# Minibinder mutations against a Myxococcia DUF885 protein

The target was a DUF885 domain-containing protein from Myxococcia, possibly a single domain of it.

Target sequence: MMHLLPQPGEPLRDYRDRILPLAQTAIAPQRARVARMRDDFAALDAHQRAALDGAVQDAARAIQDRVTNGLLSGELRPATFKPMTGVAVARDVLDIVDRGNTRFLSSLTPDQRTRLASHRFDFADYLVFSARWEDALGVRDSAAPR

Starting binder sequence: SSMSDSETMLALVIRAIIAIAEAREKGKPLTEEELQELMDILDEMLDLIPKEDKEEAEKIIEKLKEFIKRILGK

Modelled complex:
């Protein structure tokens, strides 16, 4: 059985290093799918595609900031992580996604929104698989060496 | 031998993320069984929540279930 759970006493960094490649491998085909979907958005002009990408970047940064703040405060560390914290993070992520979706869709005409819906576009799906999540669980640019 | 509730919750969150990514790799909507597995993970999360927080957590978990069904079920 694949060991997706942290082992007793496993440092968070070691757990991240073994799980992150698995997560990246799992999402790589989905990144290609959403990239093709973005290229197929004939209903959006270049300005609106940039607005989509900006909304995605802003949402992804807000989620990363939420996670980073939780790590710095101790909230998201295994030793102090409380079960309700996981639920609260999920709520905050859902709020961030909803705000990004609302901002992007508000930049479109009703006809454009209808055409995106007919192509089964979903902002949350696009965000999950198009954003760069390489820093999601790790500290890559800090002064803390491995 | 057993993980703390906090470690278990963190592992469930990570497992759900990986399961979502793996399910989407197939390029199809989730099957009923795959969707139920994700719902079961969310119910396990709820079981870990202290009694005084359960009502609030249920509301949030229900929103998360709706979110997952929307992006992965159809």
């Amino acid at each position: 059985m694949m060991h997706l759970l942290p082992q007793p006493g496993e440092p968070l960094r070691d757990y991240r290093d073994r799980i992150l490649p698995l997560a990246q491998t799992a999402i790589a085909p989905q990144r290609a799918r959403v990239a093709r979907m973005r290229d197929d958005f004939a209903a959006l002009d270049a300005h609106q595609r940039a607005a989509l990408d900006g909304a995605v970047q802003d949402a992804a940064r807000a989620i990363q900031d939420r996670v980073t703040n939780g790590l710095l405060s101790g909230e998201l560390r295994p030793a102090t992580f409380k079960p309700m914290t996981g639920v609260a993070v999920a709520r905050d992520v859902l709020d961030i996604v909803d705000r990004g979706n609302t901002r992007f869709l508000s930049s479109l005409t009703p006809d454009q929104r209808t055409r995106l819906a007919s192509h089964r576009f979903d902002f949350a799906d696009y965000l999950v698989f198009s954003a760069r999540w390489e820093d999601a669980l790790g500290v890559r640019d800090s002064a803390a060496p491995r | 031998s057993s993980m703390s509730d906090s470690e278990t919750m963190l592992a469930l969150v990570i497992r759900a993320i990986i399961a979502i990514a793996e399910a989407r790799e197939k390029g199809k909507p989730l099957t009923e069984e795959e969707l139920q597995e994700l719902m079961d993970i969310l119910d396990e999360m709820l079981d870990l929540i202290p009694k005084e927080d359960k009502e609030e957590a249920e509301k949030i978990i229900e929103k998360l279930k709706e979110f997952i069904k929307r992006i992965l079920g159809k």

All structures and binding effects described here were computed, not measured.

## Ala57 to Met

The first design lengthened Ala57, in the binder's third helix, to Met. The starting binder had no reliable placement on the target, so the alanine had no identifiable partners. The predicted interface was less stable after the mutation, and the starting sequence remained the current lead. The variant could not be placed reliably either, leaving no contacts to explain the decline.

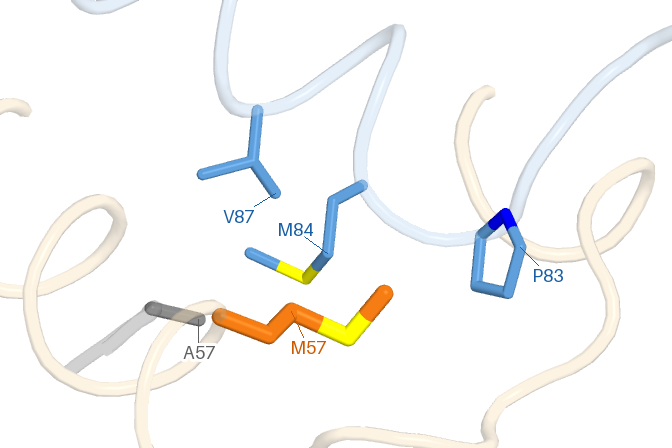
Ala57 to Met near target Pro83, Met84 and Val87, with the old side chain in gray, the new one in orange and target residues in blue. The close-ups each come from a single predicted structure, whose polar contacts are dashed; the text follows the consensus of the predictions, so the two can differ.

## Lys63 to Arg

Lys63, also in the third helix and also without known partners, became Arg. Predicted binding improved greatly, and this design became the current lead. The binder now had a well-defined pose, with Arg63 lying against target Leu94 and forming salt bridges to Asp95 and Asp98. Both residues are positive, but arginine's broad guanidinium group can probably span neighboring carboxylates better than lysine's single amine.

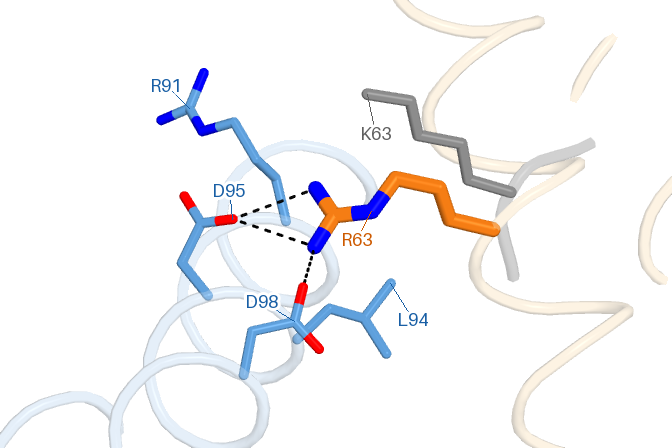
Lys63 to Arg, with target Arg91, Leu94, Asp95 and Asp98.

## Ser6 to Ile

Ser6, in the binder's first helix, rested on target Phe81 and hydrogen-bonded to its backbone. Changing it to Ile lowered predicted binding, and the mutation was dropped. Ile6 touched target Pro78 and Phe81 without the hydrogen bond, and the pose shifted. The first helix picked up target Leu4, Leu12 and Tyr15, but binder Leu10 left Phe81 and binder Ile71 left Asp125. The larger side chain may not have fitted the original arrangement.

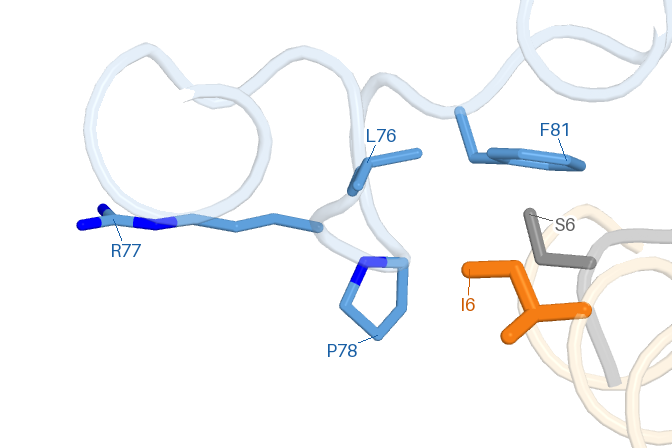
Ser6 to Ile, with the old binder laid onto the new pose beside target Leu76, Arg77, Pro78 and Phe81.

## Ile49 to Tyr

Ile49, in the loop before the binder's third helix, sat against target Pro83, Met84 and Val87. With Tyr there, the design was predicted to be a far weaker binder than the current lead and was discarded. It no longer had a dependable pose. A long ring with a polar tip was probably a poor match for this compact hydrophobic site.

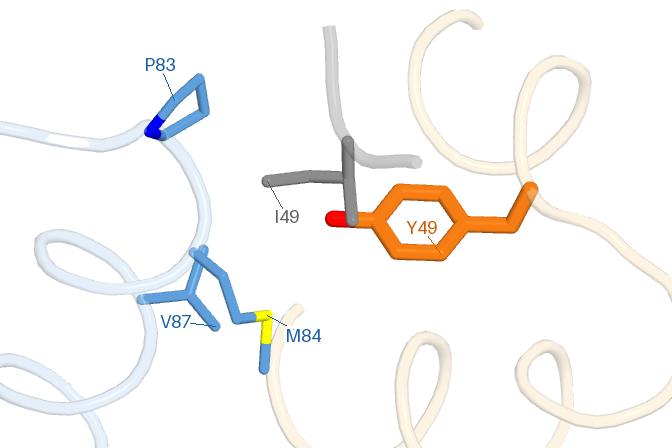
Ile49 to Tyr, with the variant laid onto the earlier design's pose beside target Pro83, Met84 and Val87.

## Ile14 to Lys

Ile14, in the first helix, only grazed target Leu4 and Leu5 and was replaced with Lys. The modelled interface became more stable, and this design took over as the current lead. Lys14 packed against target Leu5, while binder Lys74 gained contact with target Asp125. Lysine's long, flexible chain may have reached the target's N-terminal loop more easily while keeping its charge in water.

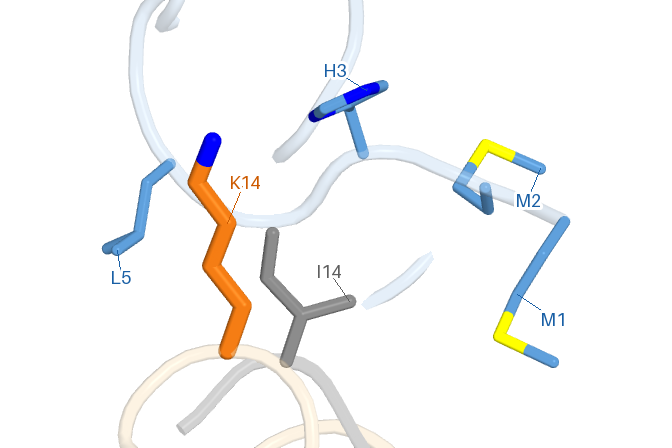
Ile14 to Lys, with target Met1, Met2, His3 and Leu5.

## Ile49 to Val

This design shortened binder Ile49, still packed against target Pro83, Met84 and Val87, to Val. Predicted binding declined, so Ile stayed. Val49 only brushed the same residues. Valine keeps isoleucine's branching but lacks one carbon, which apparently left it too short to pack well.

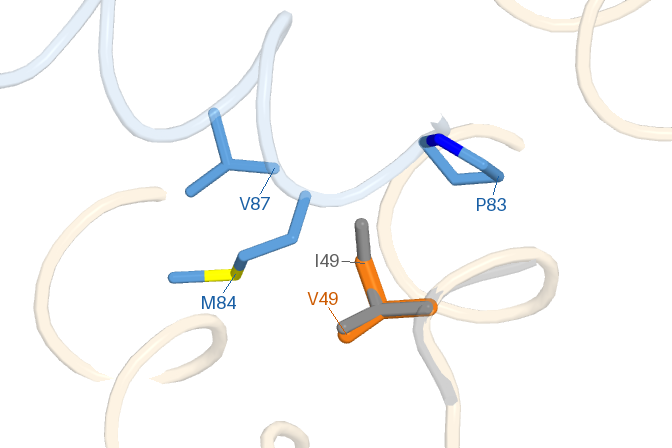
Ile49 to Val, with target Pro83, Met84 and Val87.

## Leu10 to Val

Leu10, in the binder's first helix, contacted target Leu5, Pro78 and Phe81. Mutating it to Val reduced computed binding, and the current lead was unchanged. Val10 kept only Phe81, and binder Lys74 lost target Asp125. Leucine's extra reach probably let it link the target's N-terminal loop with the loop around Phe81.

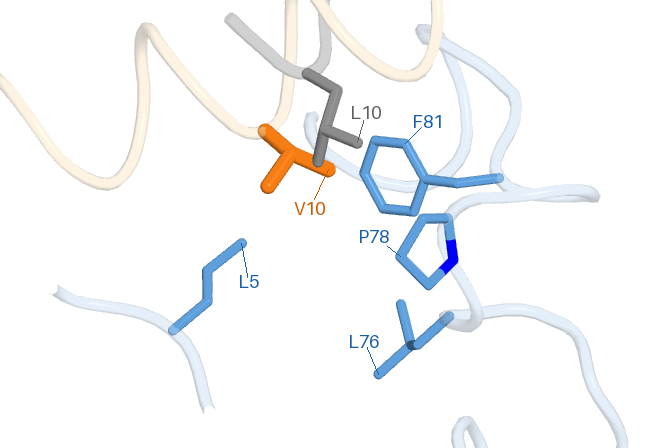
Leu10 to Val, with target Leu5, Leu76, Pro78 and Phe81.

## Ile49 to Leu

Binder Ile49 was exchanged for its isomer Leu at the patch formed by target Pro83, Met84 and Val87. The design was predicted to bind more weakly than the current lead and was set aside. Leu49 held Pro83 and Met84 but missed Val87, and binder Lys74 again lost target Asp125. Together with the Tyr and Val results, this suggested that the site depended on both the size and the branching of isoleucine.

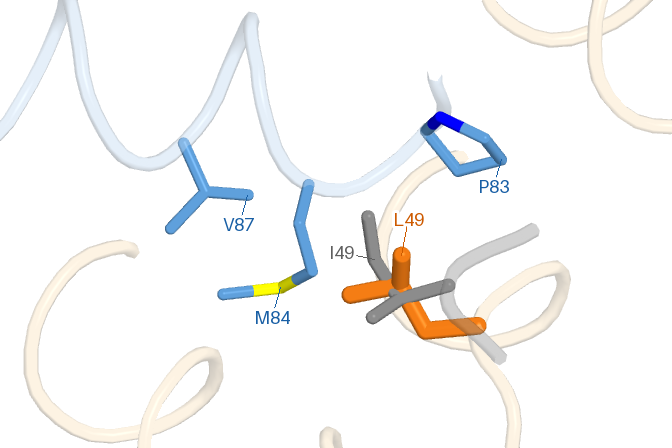
Ile49 to Leu, with target Pro83, Met84 and Val87.

## Phe67 to Trp

Phe67, in the binder's third helix, lay on target Leu94, Val97 and Ala124. After it was enlarged to Trp, the predicted interface was less stable, so Phe was retained. Trp67 kept Leu94 and Ala124 but traded Val97 for Val128, and the contact between binder Lys74 and target Asp125 disappeared. The wider indole may have seated less snugly between the target's helices.

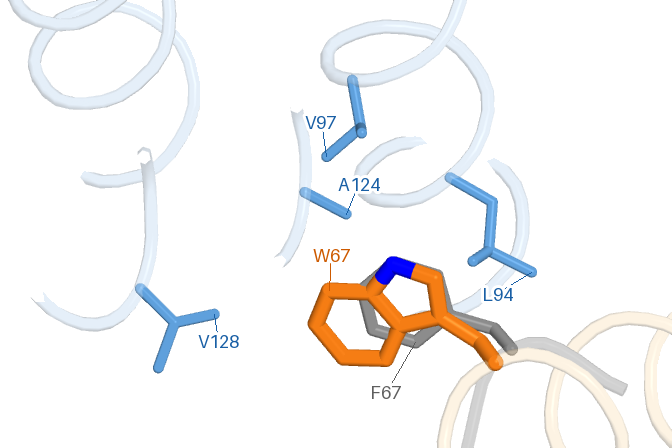
Phe67 to Trp, with target Leu94, Val97, Ala124 and Val128.

## Arg70 to Tyr

Arg70, late in the third helix, packed against target Asp122 and formed a salt bridge with it. When Tyr was introduced, predicted binding fell sharply, and the design was discarded. Tyr70 found no consistent partner and the pose moved. Binder Ile71 lost target Asp125 and Val128, and binder Lys74 lost Asp125. Binder Arg24 paired with Asp125 instead, but came close to the like-charged target Arg33. Removing the charge probably released an anchor for this end of the helix.

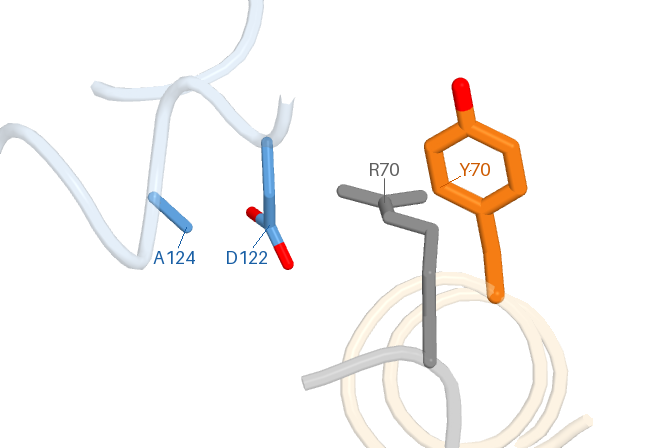
Arg70 to Tyr, with target Asp122 and Ala124.

## Asp5 to Phe

Asp5, at the start of the binder's first helix, made only glancing contact with target Pro83. Replacing it with Phe lowered predicted binding substantially, and Asp stayed. Phe5 did pack on Pro83, but the pose shifted: binder Met9, Leu10 and Arg70 lost their packing on target Pro83, Phe81 and Asp122, respectively. The new ring seemingly gained its contact at the expense of more useful ones.

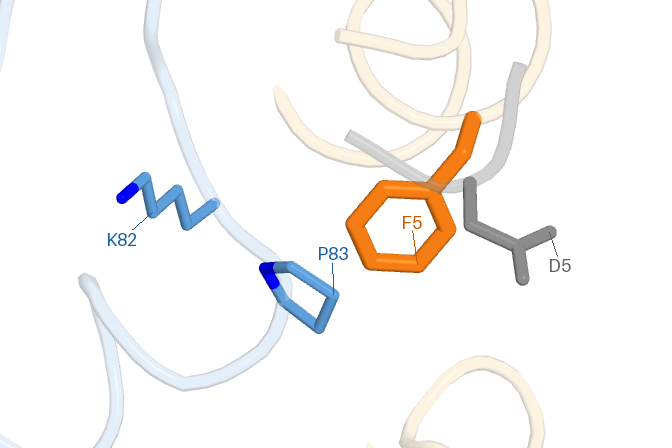
Asp5 to Phe, with target Lys82 and Pro83.

## Met9 to Leu

Met9, in the first helix, lay against target Phe81 and Pro83. Carrying Leu there, the binder was expected to be much weaker than the current lead, and the mutation was dropped. Leu9 touched the same residues, and the only loss was between binder Lys74 and target Asp125. The contacts did not explain so large a drop, although leucine's shorter reach may have contributed.

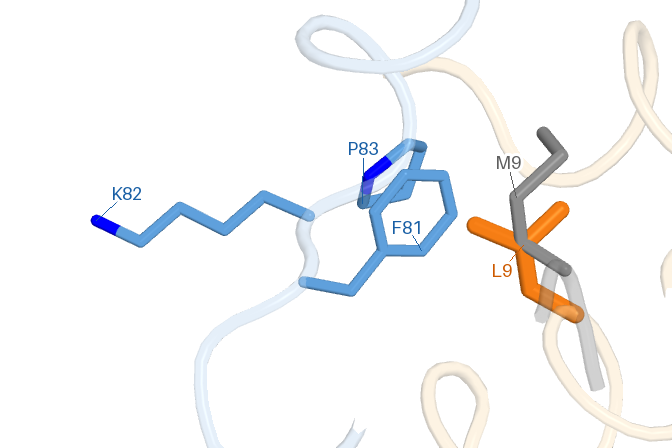
Met9 to Leu, with target Phe81, Lys82 and Pro83.

## Ser6 to Glu

Binder Ser6, hydrogen-bonded to the backbone of target Phe81, was changed to Glu. The modelled interface was less stable, so Ser was kept. Glu6 lost the bond and leaned on target Pro83 instead. As with Ile, a larger side chain seemed unsuited to this close approach to the target loop.

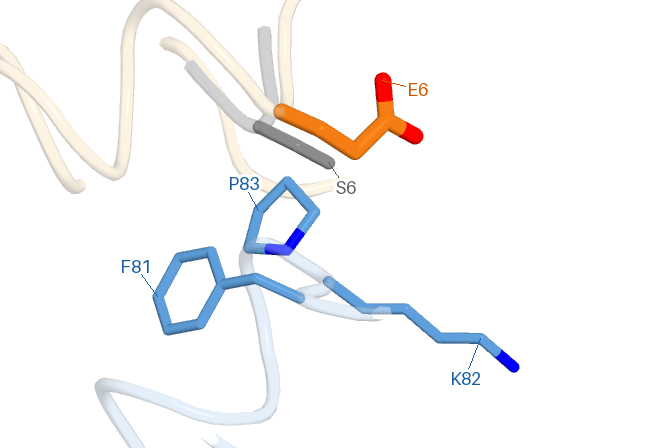
Ser6 to Glu, with target Phe81, Lys82 and Pro83.

## Met9 to Phe

Binder Met9, resting on target Phe81 and Pro83, was mutated to Phe. Predicted binding improved, and this design became the current lead. Phe9 kept both partners and extended to target Gly86 and Val87. Binder Val13 gained target Leu4, binder Ile17 gained Leu22, and the backbone of binder Ile71 hydrogen-bonded to Arg33. Packing was lost between binder Leu10, Arg70 and Lys74 and target Pro78, Asp122 and Asp125, respectively.

Glycine has no side chain, so Gly86 probably left room that a flat ring could fill better than Met or Leu. The gain also suggested that the Lys74 contact with Asp125 was dispensable.

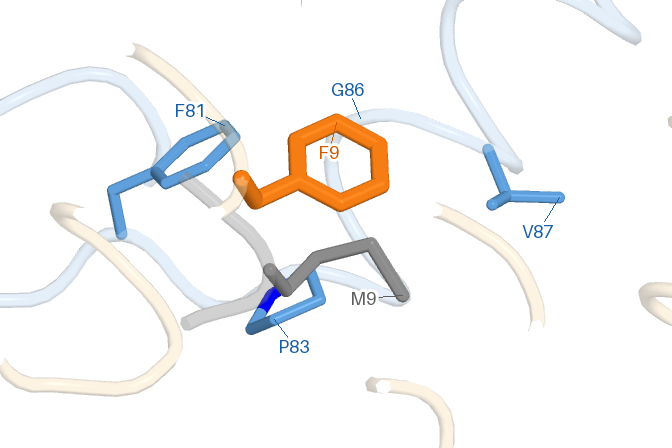
Met9 to Phe, with target Phe81, Pro83, Gly86 and Val87.

## Ile71 to Val

Ile71, near the end of the binder's third helix, touched target Ala124 and Asp125 and bonded to Arg33 through its backbone. Trimming it to Val left predicted binding about the same, and the current lead stood. Val71 preserved the backbone bond and Ala124, exchanging Asp125 for Val128 and Phe129. Binder Ala57 and Arg70 gained packing on target Val87 and Asp122, respectively. Either branched side chain appeared adequate here.

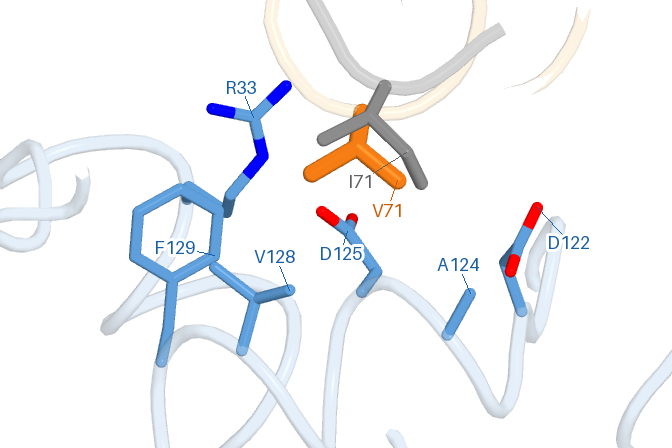
Ile71 to Val, with target Arg33, Asp122, Ala124, Asp125, Val128 and Phe129.

## Ser6 to Gly

Binder Ser6, which packed on target Phe81 and bonded to its backbone, was reduced to Gly. The design was predicted to bind much like the current lead and was not adopted. Gly6 only skimmed target Phe81 and Pro83, while binder Asp5 settled against Pro83. Since losing the hydrogen bond cost little, bulk was the likelier problem with Ile and Glu.

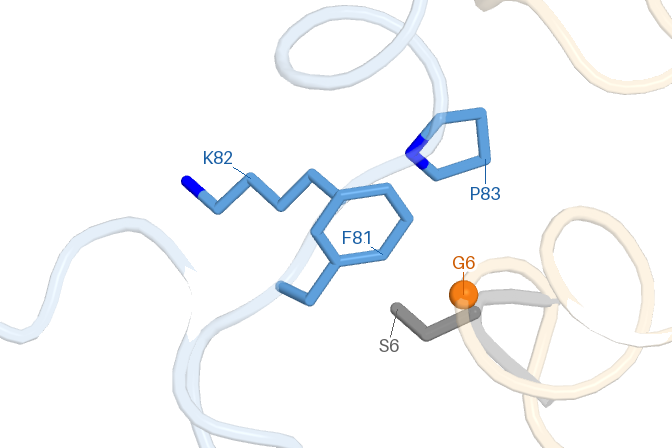
Ser6 to Gly, with target Phe81, Lys82 and Pro83.

## The resulting design

The best design carried Lys63 to Arg, Ile14 to Lys and Met9 to Phe. It had a well-defined modelled interface and was predicted to bind far better than the starting sequence.

Final binder sequence: SSMSDSETFLALVKRAIIAIAEAREKGKPLTEEELQELMDILDEMLDLIPKEDKEEAEKIIERLKEFIKRILGK

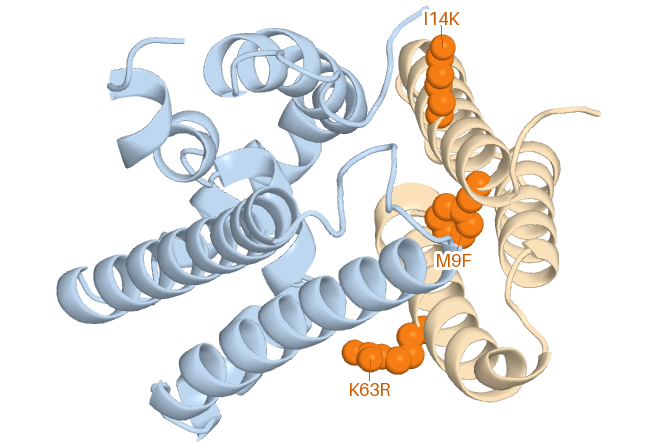
The whole final complex, with the target in pale blue, the binder in pale orange and the side chains that differ from the start as orange spheres.

## What the predictions favored

The predictions favored positive binder side chains opposite the target's aspartates: Arg63 against Asp95 and Asp98, and Arg70 against Asp122. Between them, binder Phe67 covered target Leu94 and Ala124. Binder Glu56 also paired with target Arg91, though it was never varied.

The target's hydrophobic stretch from Phe81 to Val87 called for closely fitted shapes, with the binder supplying Phe at position 9, Leu at 10, Ile at 49 and a small residue, Ser or Gly, at 6. Lys was preferred to Ile at binder position 14, where it hydrogen-bonded to the backbone of target Met2 in the final model. Position 71 accepted Ile or Val.

The changes to avoid in the binder were added bulk at positions 5, 6 and 67, Leu at 9, a shorter side chain at 10, Tyr, Val or Leu at 49, and a neutral ring in place of Arg70.